Target, an HPt domain-containing protein from Archangiaceae: MQDDAAPALDMEHLSRLRELGDSGSSGALARMFHRYLDSIPPQLVRMREAVEKADTSRLAREAHDLAGSSAVYGLPRLRQCCLALEALAKNKTEDVPGTLMAEVERAFEEARPLVLAELPLEG

Starting binder, a 64-residue minibinder: QRREERRRLRRRLRRLRGLLSAFRRIWRRYGRSPPSMEEVEELMALARRALAEAARRLEAVARQ

Predicted complex (target, then binder):
């Protein structure tokens, strides 16, 4: 069963990402991650609106996109929640549980401080 | 000295190749979804540049 929660931040994946440039907590990787984190709240607002309007086509597209980008940046709980939401939206039901959308939002809120701790901006 | 640097560079190359393979698998599963996958393309380009630089350094160290 896949109902166990995945970690909010995949540390092994992050270790591999650090190979993309200079090592350490500063530099291009930190800036890329922070831009990514900043891009997520507006996307969550669009997804919440799609849930409220029962716009399952938009919800599936937005959830698909977030699942993909979260896999790239190593946020497996967020990815897992987004995949579940996408699957529900594609099932052509008009009812998308607000609980699952809330779980997506929570997965992001859990991931954000961990990323900030691991990849602080130059300060 | 040179042998230690070669070993470090080979390890880095192996890890970078692994990362690029992971990005390709993600791209195949999620790709052609417009705007969200532009970041994957950027990361893949960055990984290719890092790989090429590491390979050049390994070749230079091997000639010394």
């Amino acid at each position: 069963m896949q109902d166990d929660a995945a970690p909010a931040l995949d540390m092994e994946h992050l270790s591999r990402l650090r190979e993309l440039g200079d090592s350490g907590s500063s530099g291009a990787l930190a800036r890329m991650f922070h831009r990514y984190l900043d891009s997520i709240p507006p996307q969550l607002v669009r997804m919440r609106e799609a849930v409220e309007k029962a716009d399952t086509s938009r919800l599936a597209r937005e959830a698909h996109d977030l699942a993909g980008s979260s896999a790239v940046y190593g946020l497996p709980r967020l990815r897992q929640c987004c995949l579940a939401l996408e699957a529900l939206a594609k099932n052509k039901t008009e009812d998308v549980p607000g609980t699952l959308m809330a779980e997506v939002e929570r997965a992001f809120e859990e991931a954000r401080p961990l990323v900030l701790a691991e990849l602080p901006l130059e300060g | 000295q040179r042998r230690e640097e070669r070993r470090r560079l080979r390890r880095r190359l192996r890890r970078l190749r692994g990362l690029l393979s992971a990005f390709r698998r993600i791209w195949r599963r999620y790709g052609r979804s417009p705007p969200s996958m532009e970041e994957v393309e950027e990361l893949m380009a960055l990984a290719r540049r890092a790989l090429a630089e590491a390979a050049r350094r390994l070749e230079a160290v091997a000639r010394q």

The site was largely helical. It included a hydrophobic surface formed by the target's Leu17, Leu20, Met32, Val72 and Tyr73, with Glu19 on one side and the stretch from His64 to Gly68 on the other. The binder approached it with two helices and their connecting loop. All structures and binding effects were computed rather than measured, and may be mistaken. Mutations refer to the binder, and each candidate was compared with the parent sequence, the best design up to that point.

For the binder in complex with the target, L43F was predicted to be an affinity-reducing change. Leu43, in helix 2, had rested against the target's Met32 and Tyr73. The variant could not be placed reliably, so its contacts offered no explanation.

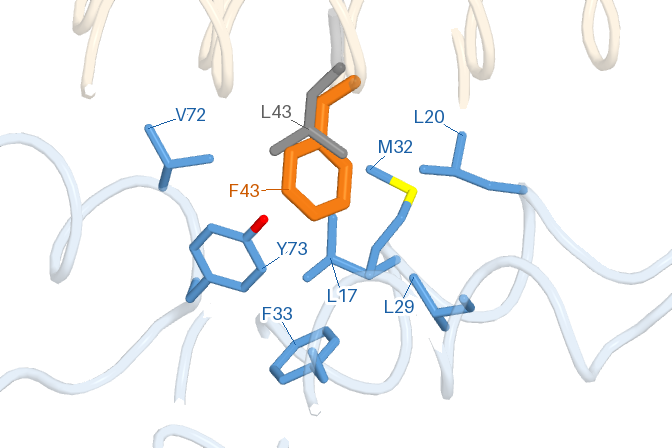
L43F near target Leu20, Met32 and Tyr73, with the old side chain gray, the new one orange and target residues blue. Each close-up shows one of several predicted models, with close polar atoms joined by dashes; a bond that most other predictions lack is treated as absent in the text.

The L16F variant probably bound the target worse, according to the prediction. Leu16, in helix 1, had lain against target Glu19. No dependable complex emerged, and a rigid ring may have fitted poorly beside that acid.

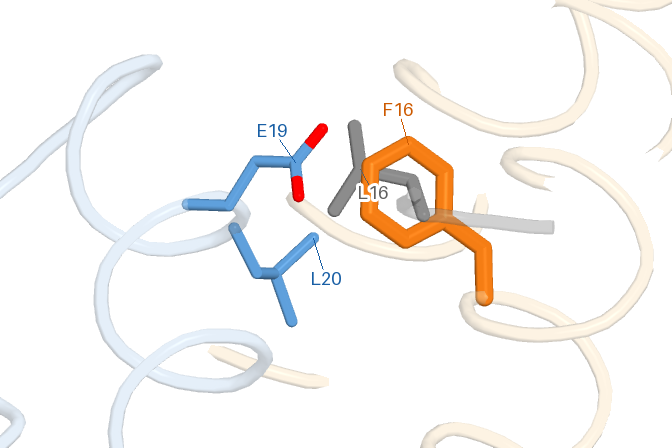
L16F beside target Glu19 and Leu20.

With L19F, R29K and E39K, the binder was expected to bind less tightly. Leu19 had contacted the target's Arg16, Leu17 and Leu20, Arg29 had sat near the like-charged target Arg79, and Glu39 had touched target Tyr73. The binding mode became uncertain, and no single mutation could be blamed.

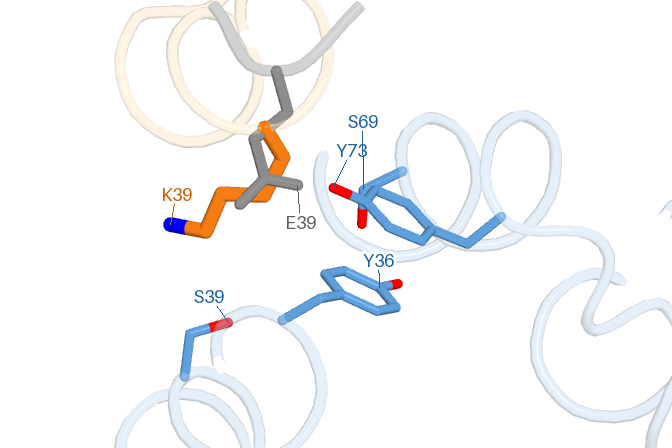
E39K near target Tyr36, Ser39, Ser69 and Tyr73.

The R12E variant's affinity was estimated to be lower than that of the parent sequence. Arg12, in helix 1, had packed against target Glu19, formed a salt bridge with it and hydrogen-bonded to its backbone. No credible arrangement was found for the variant, which would presumably have set one acid against another.

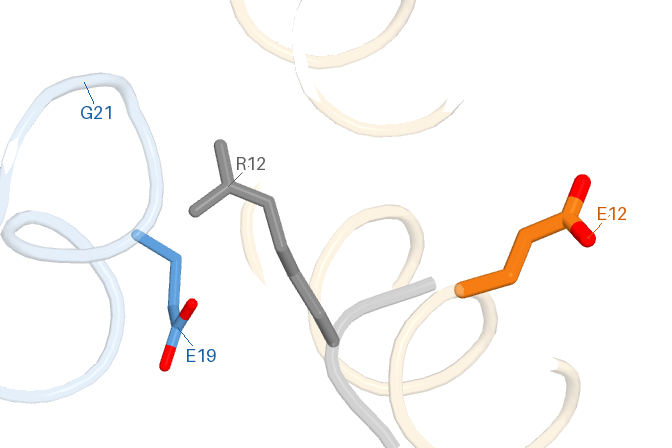
R12E, laid onto the parent's pose, near target Glu19 and Gly21.

Judged against the parent sequence, the R12A variant's predicted hold was looser. Its placement was also unresolved. Alanine adds no repelling charge, which suggested that losing the arginine's interactions with target Glu19 was itself costly.

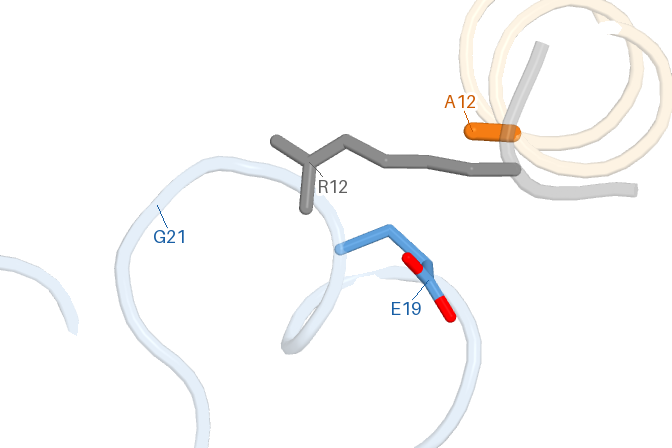
R12A, laid onto the parent's pose, near target Glu19 and Gly21.

With L16Y, predicted binding weakened. The complex was ill defined, as with phenylalanine, so adding a hydroxyl apparently did not make a ring acceptable where leucine had met target Glu19.

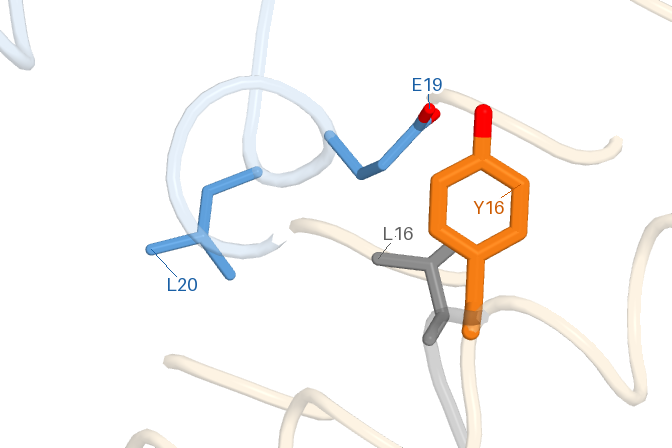
L16Y, laid onto the parent's pose, beside target Glu19 and Leu20.

Y30T was computed to be an affinity-reducing change. Tyr30, at the end of helix 1, had covered the target's His64, Ala67, Gly68 and Leu83. The variant lacked a reliable model, but threonine was probably too short to span that surface.

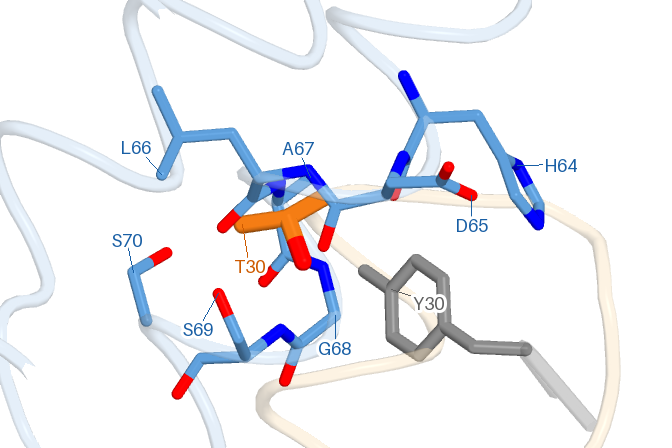
Y30T, laid onto the parent's pose, against the target segment from His64 to Ser70.

The L43V variant was predicted to bind worse. It could not be positioned with confidence. Valine may have fallen short of target Met32 and Tyr73, and its β-branched side chain is also less suited to a helix.

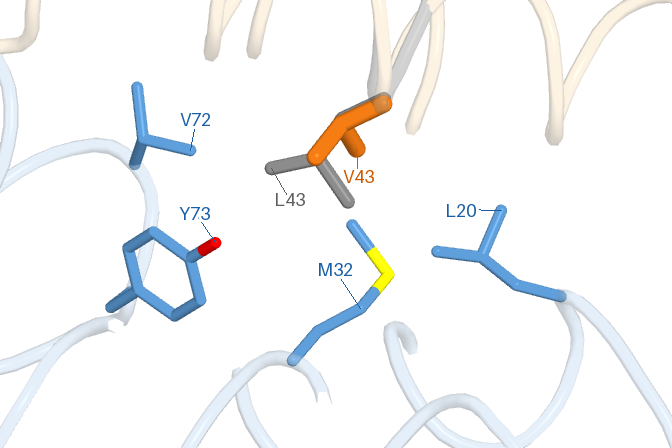
L43V, laid onto the parent's pose, near target Leu20, Met32, Val72 and Tyr73.

With E39F, the binder was expected to bind far more tightly. Glu39, in helix 2, had packed only on target Tyr73. Phe39 lay against the target's Arg35, Tyr36 and Ser39, while its backbone hydrogen-bonded to Tyr73. Contact with target Met32 passed from binder Leu43 to Leu46. The ring probably covered this partly aromatic surface without the cost of stripping water from a carboxylate. This candidate became the parent sequence.

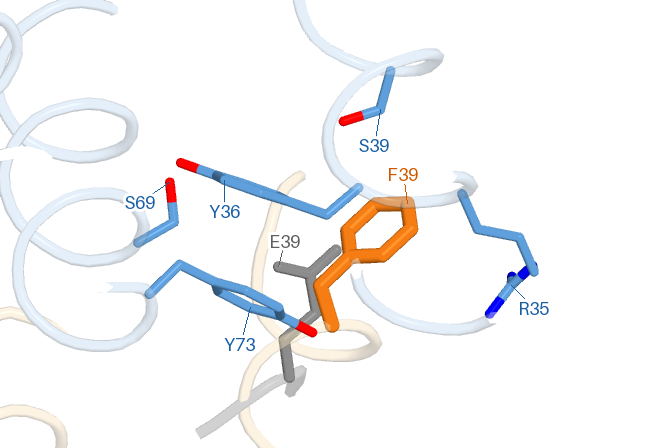
E39F among target Arg35, Tyr36, Ser39, Ser69 and Tyr73.

The A50L variant's affinity was estimated to be far lower than that of the parent sequence. Ala50, in helix 2, had sat directly against target Leu20. No trustworthy complex was obtained, possibly because that close approach left little room for leucine.

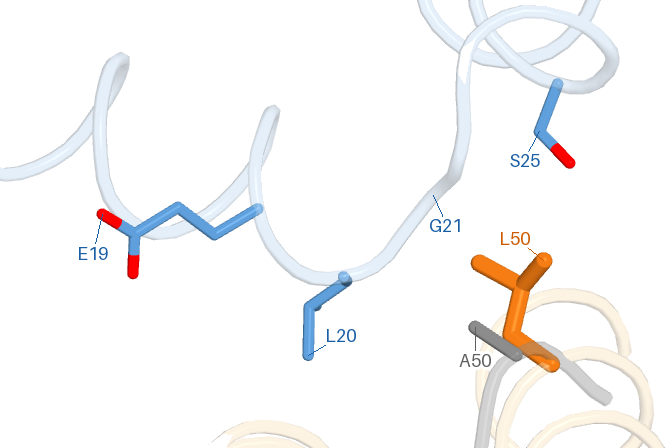
A50L near target Glu19, Leu20, Gly21 and Ser25.

Judged against the parent sequence, the modelled hold of the L16R, Y30V and L43M variant was much looser. Leu16 had contacted target Glu19, and Leu43 target Leu20 and Tyr73. Tyr30 had covered target His64, Ala67 and Gly68 and hydrogen-bonded to Arg79, which a valine side chain cannot do. The variant's placement was uncertain, and the three effects could not be separated.

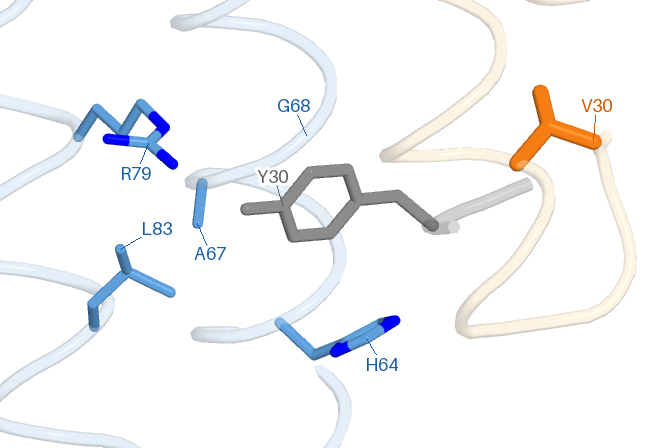
Y30V, laid onto the parent's pose, near target His64, Ala67, Gly68, Arg79 and Leu83.

With R15I, P35N and R57K, predicted binding improved. Position 15, in helix 1, exchanged a salt bridge with target Glu19 for packing on target Arg16 and Glu19, and binder Arg12 also gained packing against that acid. Asn35, at the start of helix 2, only grazed the target around Arg46 and Asp65, much as proline had. Lys57 formed a salt bridge with target Asp22, where arginine had made no lasting contact. Either the packing or the new ion pair could have contributed. All three mutations entered the parent sequence.

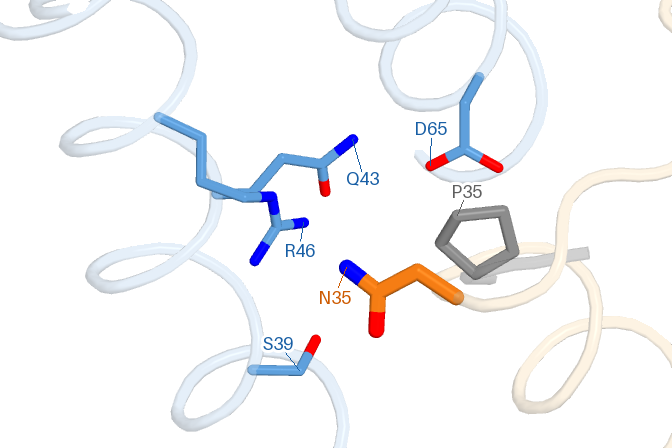
P35N near target Ser39, Gln43, Arg46 and Asp65.

L19V was predicted to be an affinity-reducing change. Leu19, in helix 1, had reached the target's Arg16, Leu17 and Leu20, whereas valine kept only Arg16. Binder Ile26 also lost contact with target Gly68. The shorter side chain probably left the two target leucines less well covered.

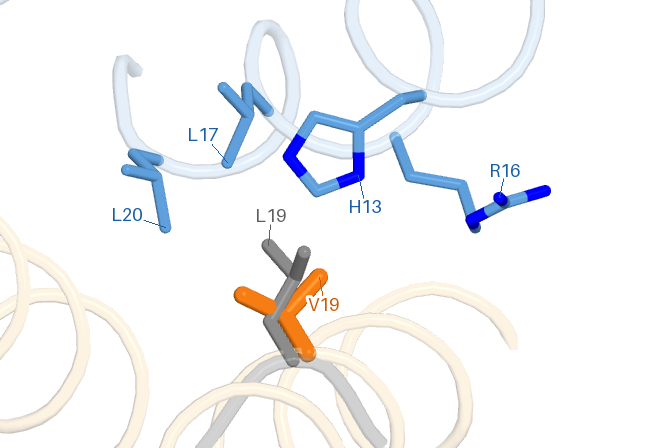
L19V near target His13, Arg16, Leu17 and Leu20.

The L16A, L19M and V40I variant probably bound about equally well, by the prediction. Ala16 gave up target Glu19 and only brushed Leu20. Met19 kept the leucine's partners and added target His13, while Ile40 added target Ser69 to its contact with Val72. The salt bridge with target Glu19 shifted from binder Arg12 to Arg11. Gains and losses may have cancelled, and the parent sequence was retained.

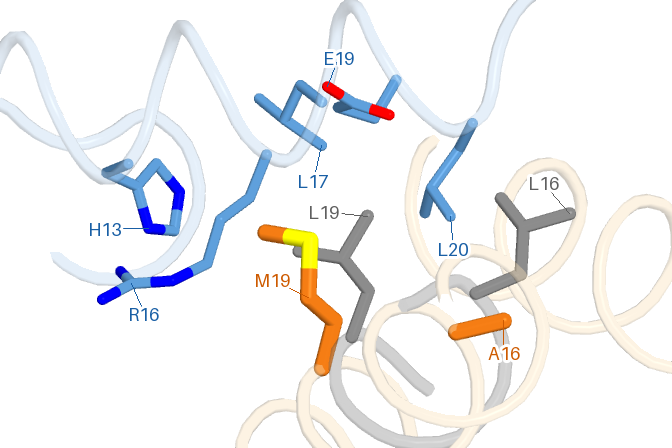
L19M and L16A near target His13, Arg16, Leu17, Glu19 and Leu20.

With L19F, A47L and R49Q, the binder was expected to bind far less tightly. Phe19 gained target His13 but lost Leu20, which binder Leu47 now pressed against where alanine had scarcely reached. Position 49 stayed clear of the target. Binder Arg12, Ile15 and Ser36 lost contacts with target Glu19, Arg16 and Asp65, respectively. The added bulk may have shifted the helices, although no mutation was isolated.

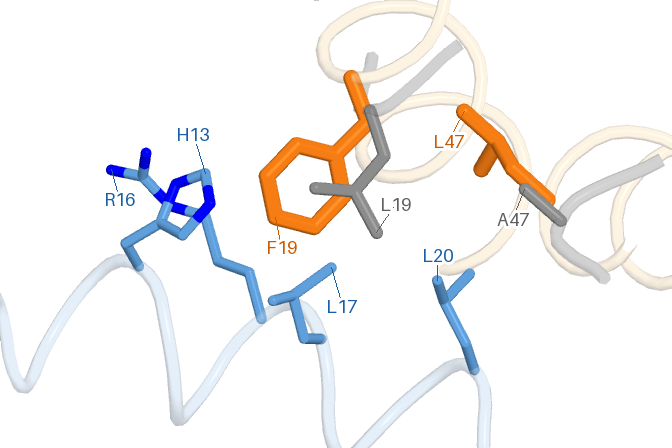
L19F and A47L near target His13, Arg16, Leu17 and Leu20.

The E42R variant's affinity was estimated to be close to that of the parent sequence, which was kept. Both side chains, in helix 2, packed on target Met32, but a salt bridge with target Arg35 gave way to neighboring positive charges. That ion pair apparently contributed little, perhaps because water screened it.

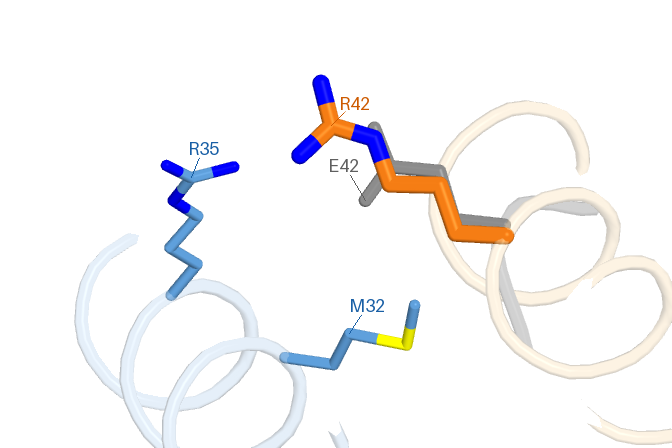
E42R beside target Met32 and Arg35.

Judged against the parent sequence, the L43F variant's predicted hold was firmer. Leu43 had touched target Leu20 and Tyr73. Phe43 kept both and extended to the target's Leu17, Leu29, Met32 and Val72, apparently filling a hydrophobic pocket, while neighboring contacts rearranged. The same mutation had lowered predicted binding in the starting design, so its benefit seemed to depend on the intervening changes, possibly nearby Phe39. It was carried forward.

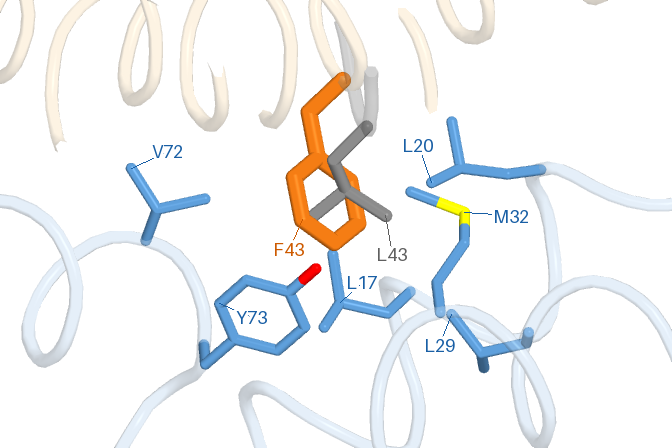
L43F among target Leu17, Leu20, Leu29, Met32, Val72 and Tyr73.

With R12K, S36A and A50L, predicted binding weakened sharply. Lys12 left target Glu19 for Leu20 and a salt bridge with Asp22, although binder Arg11 took over at Glu19. Ala36 met target Val72 but lost the serine's backbone hydrogen bond to Asp65 and its packing on Gly68 and Ser69. Leu50 met target Gly21 instead of Leu20. The decline agreed with that of A50L alone, but could not be assigned to it.

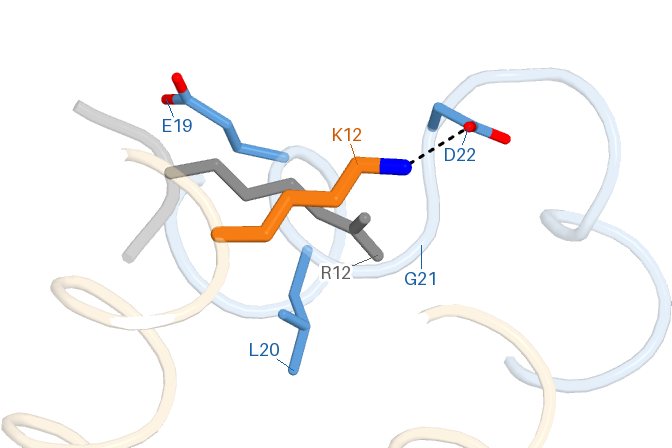
R12K near target Glu19, Leu20, Gly21 and Asp22.

L16G was computed to be an affinity-reducing change. Leu16 had packed on target Glu19 and Leu20, whereas glycine made only marginal contact with Leu20. The salt bridge with Glu19 again passed from binder Arg12 to Arg11, and binder Phe23 and Phe43 lost target Leu17 and Leu20, respectively. Since alanine had been tolerated in combination, glycine's tendency to destabilize helices may have added to the lost packing.

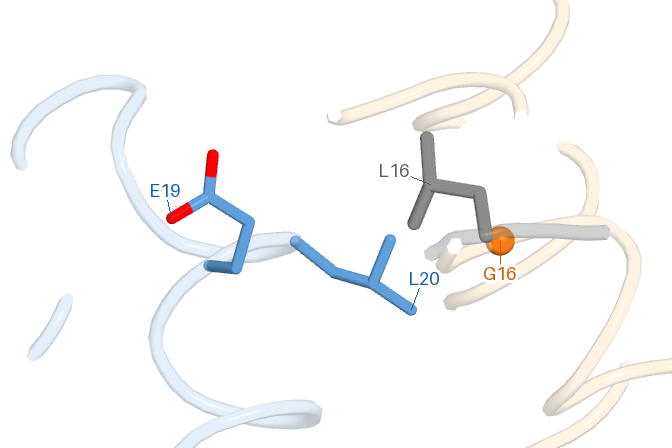
L16G beside target Glu19 and Leu20.

The best design overall carried R15I, P35N, E39F, L43F and R57K, and was predicted to bind far better than the start. In its confidently modelled interface, Asn35 hydrogen-bonded to target Asp65, while the Lys57 salt bridge was no longer evident.

Final binder: QRREERRRLRRRLRILRGLLSAFRRIWRRYGRSPNSMEFVEEFMALARRALAEAARKLEAVARQ

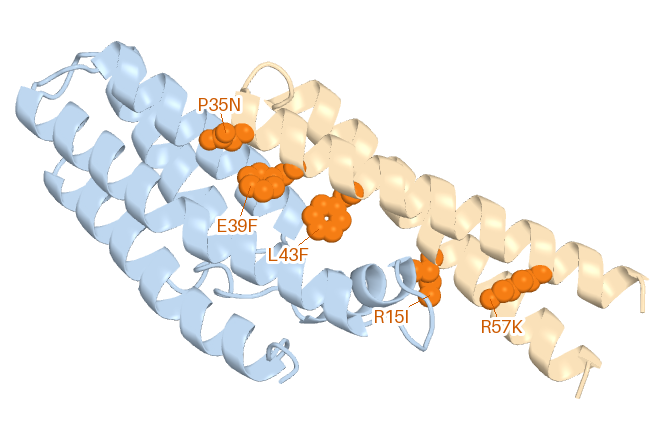
The final complex, with the target pale blue, the binder pale orange and side chains differing from the start as orange spheres.

Overall, the predictions favored a hydrophobic center on helix 2, with phenylalanine at binder position 39 against target Tyr36 and Tyr73. In that improved background, they also favored phenylalanine at 43, in the pocket lined by target Leu17, Leu20, Leu29 and Met32. On helix 1, they favored arginine at 12 to engage target Glu19, leucine at 16, a long aliphatic side chain at 19 to reach target Leu17 and Leu20, and tyrosine at 30 over target His64, Ala67 and Gly68. Ile15, Asn35 and Lys57 were supported only as a group, and the charge at 42 mattered little. The predictions argued against an acid or alanine at 12, aromatic rings or glycine at 16, short β-branched residues at 19, 30 or 43, and enlarging Ala50 to leucine beside target Leu20.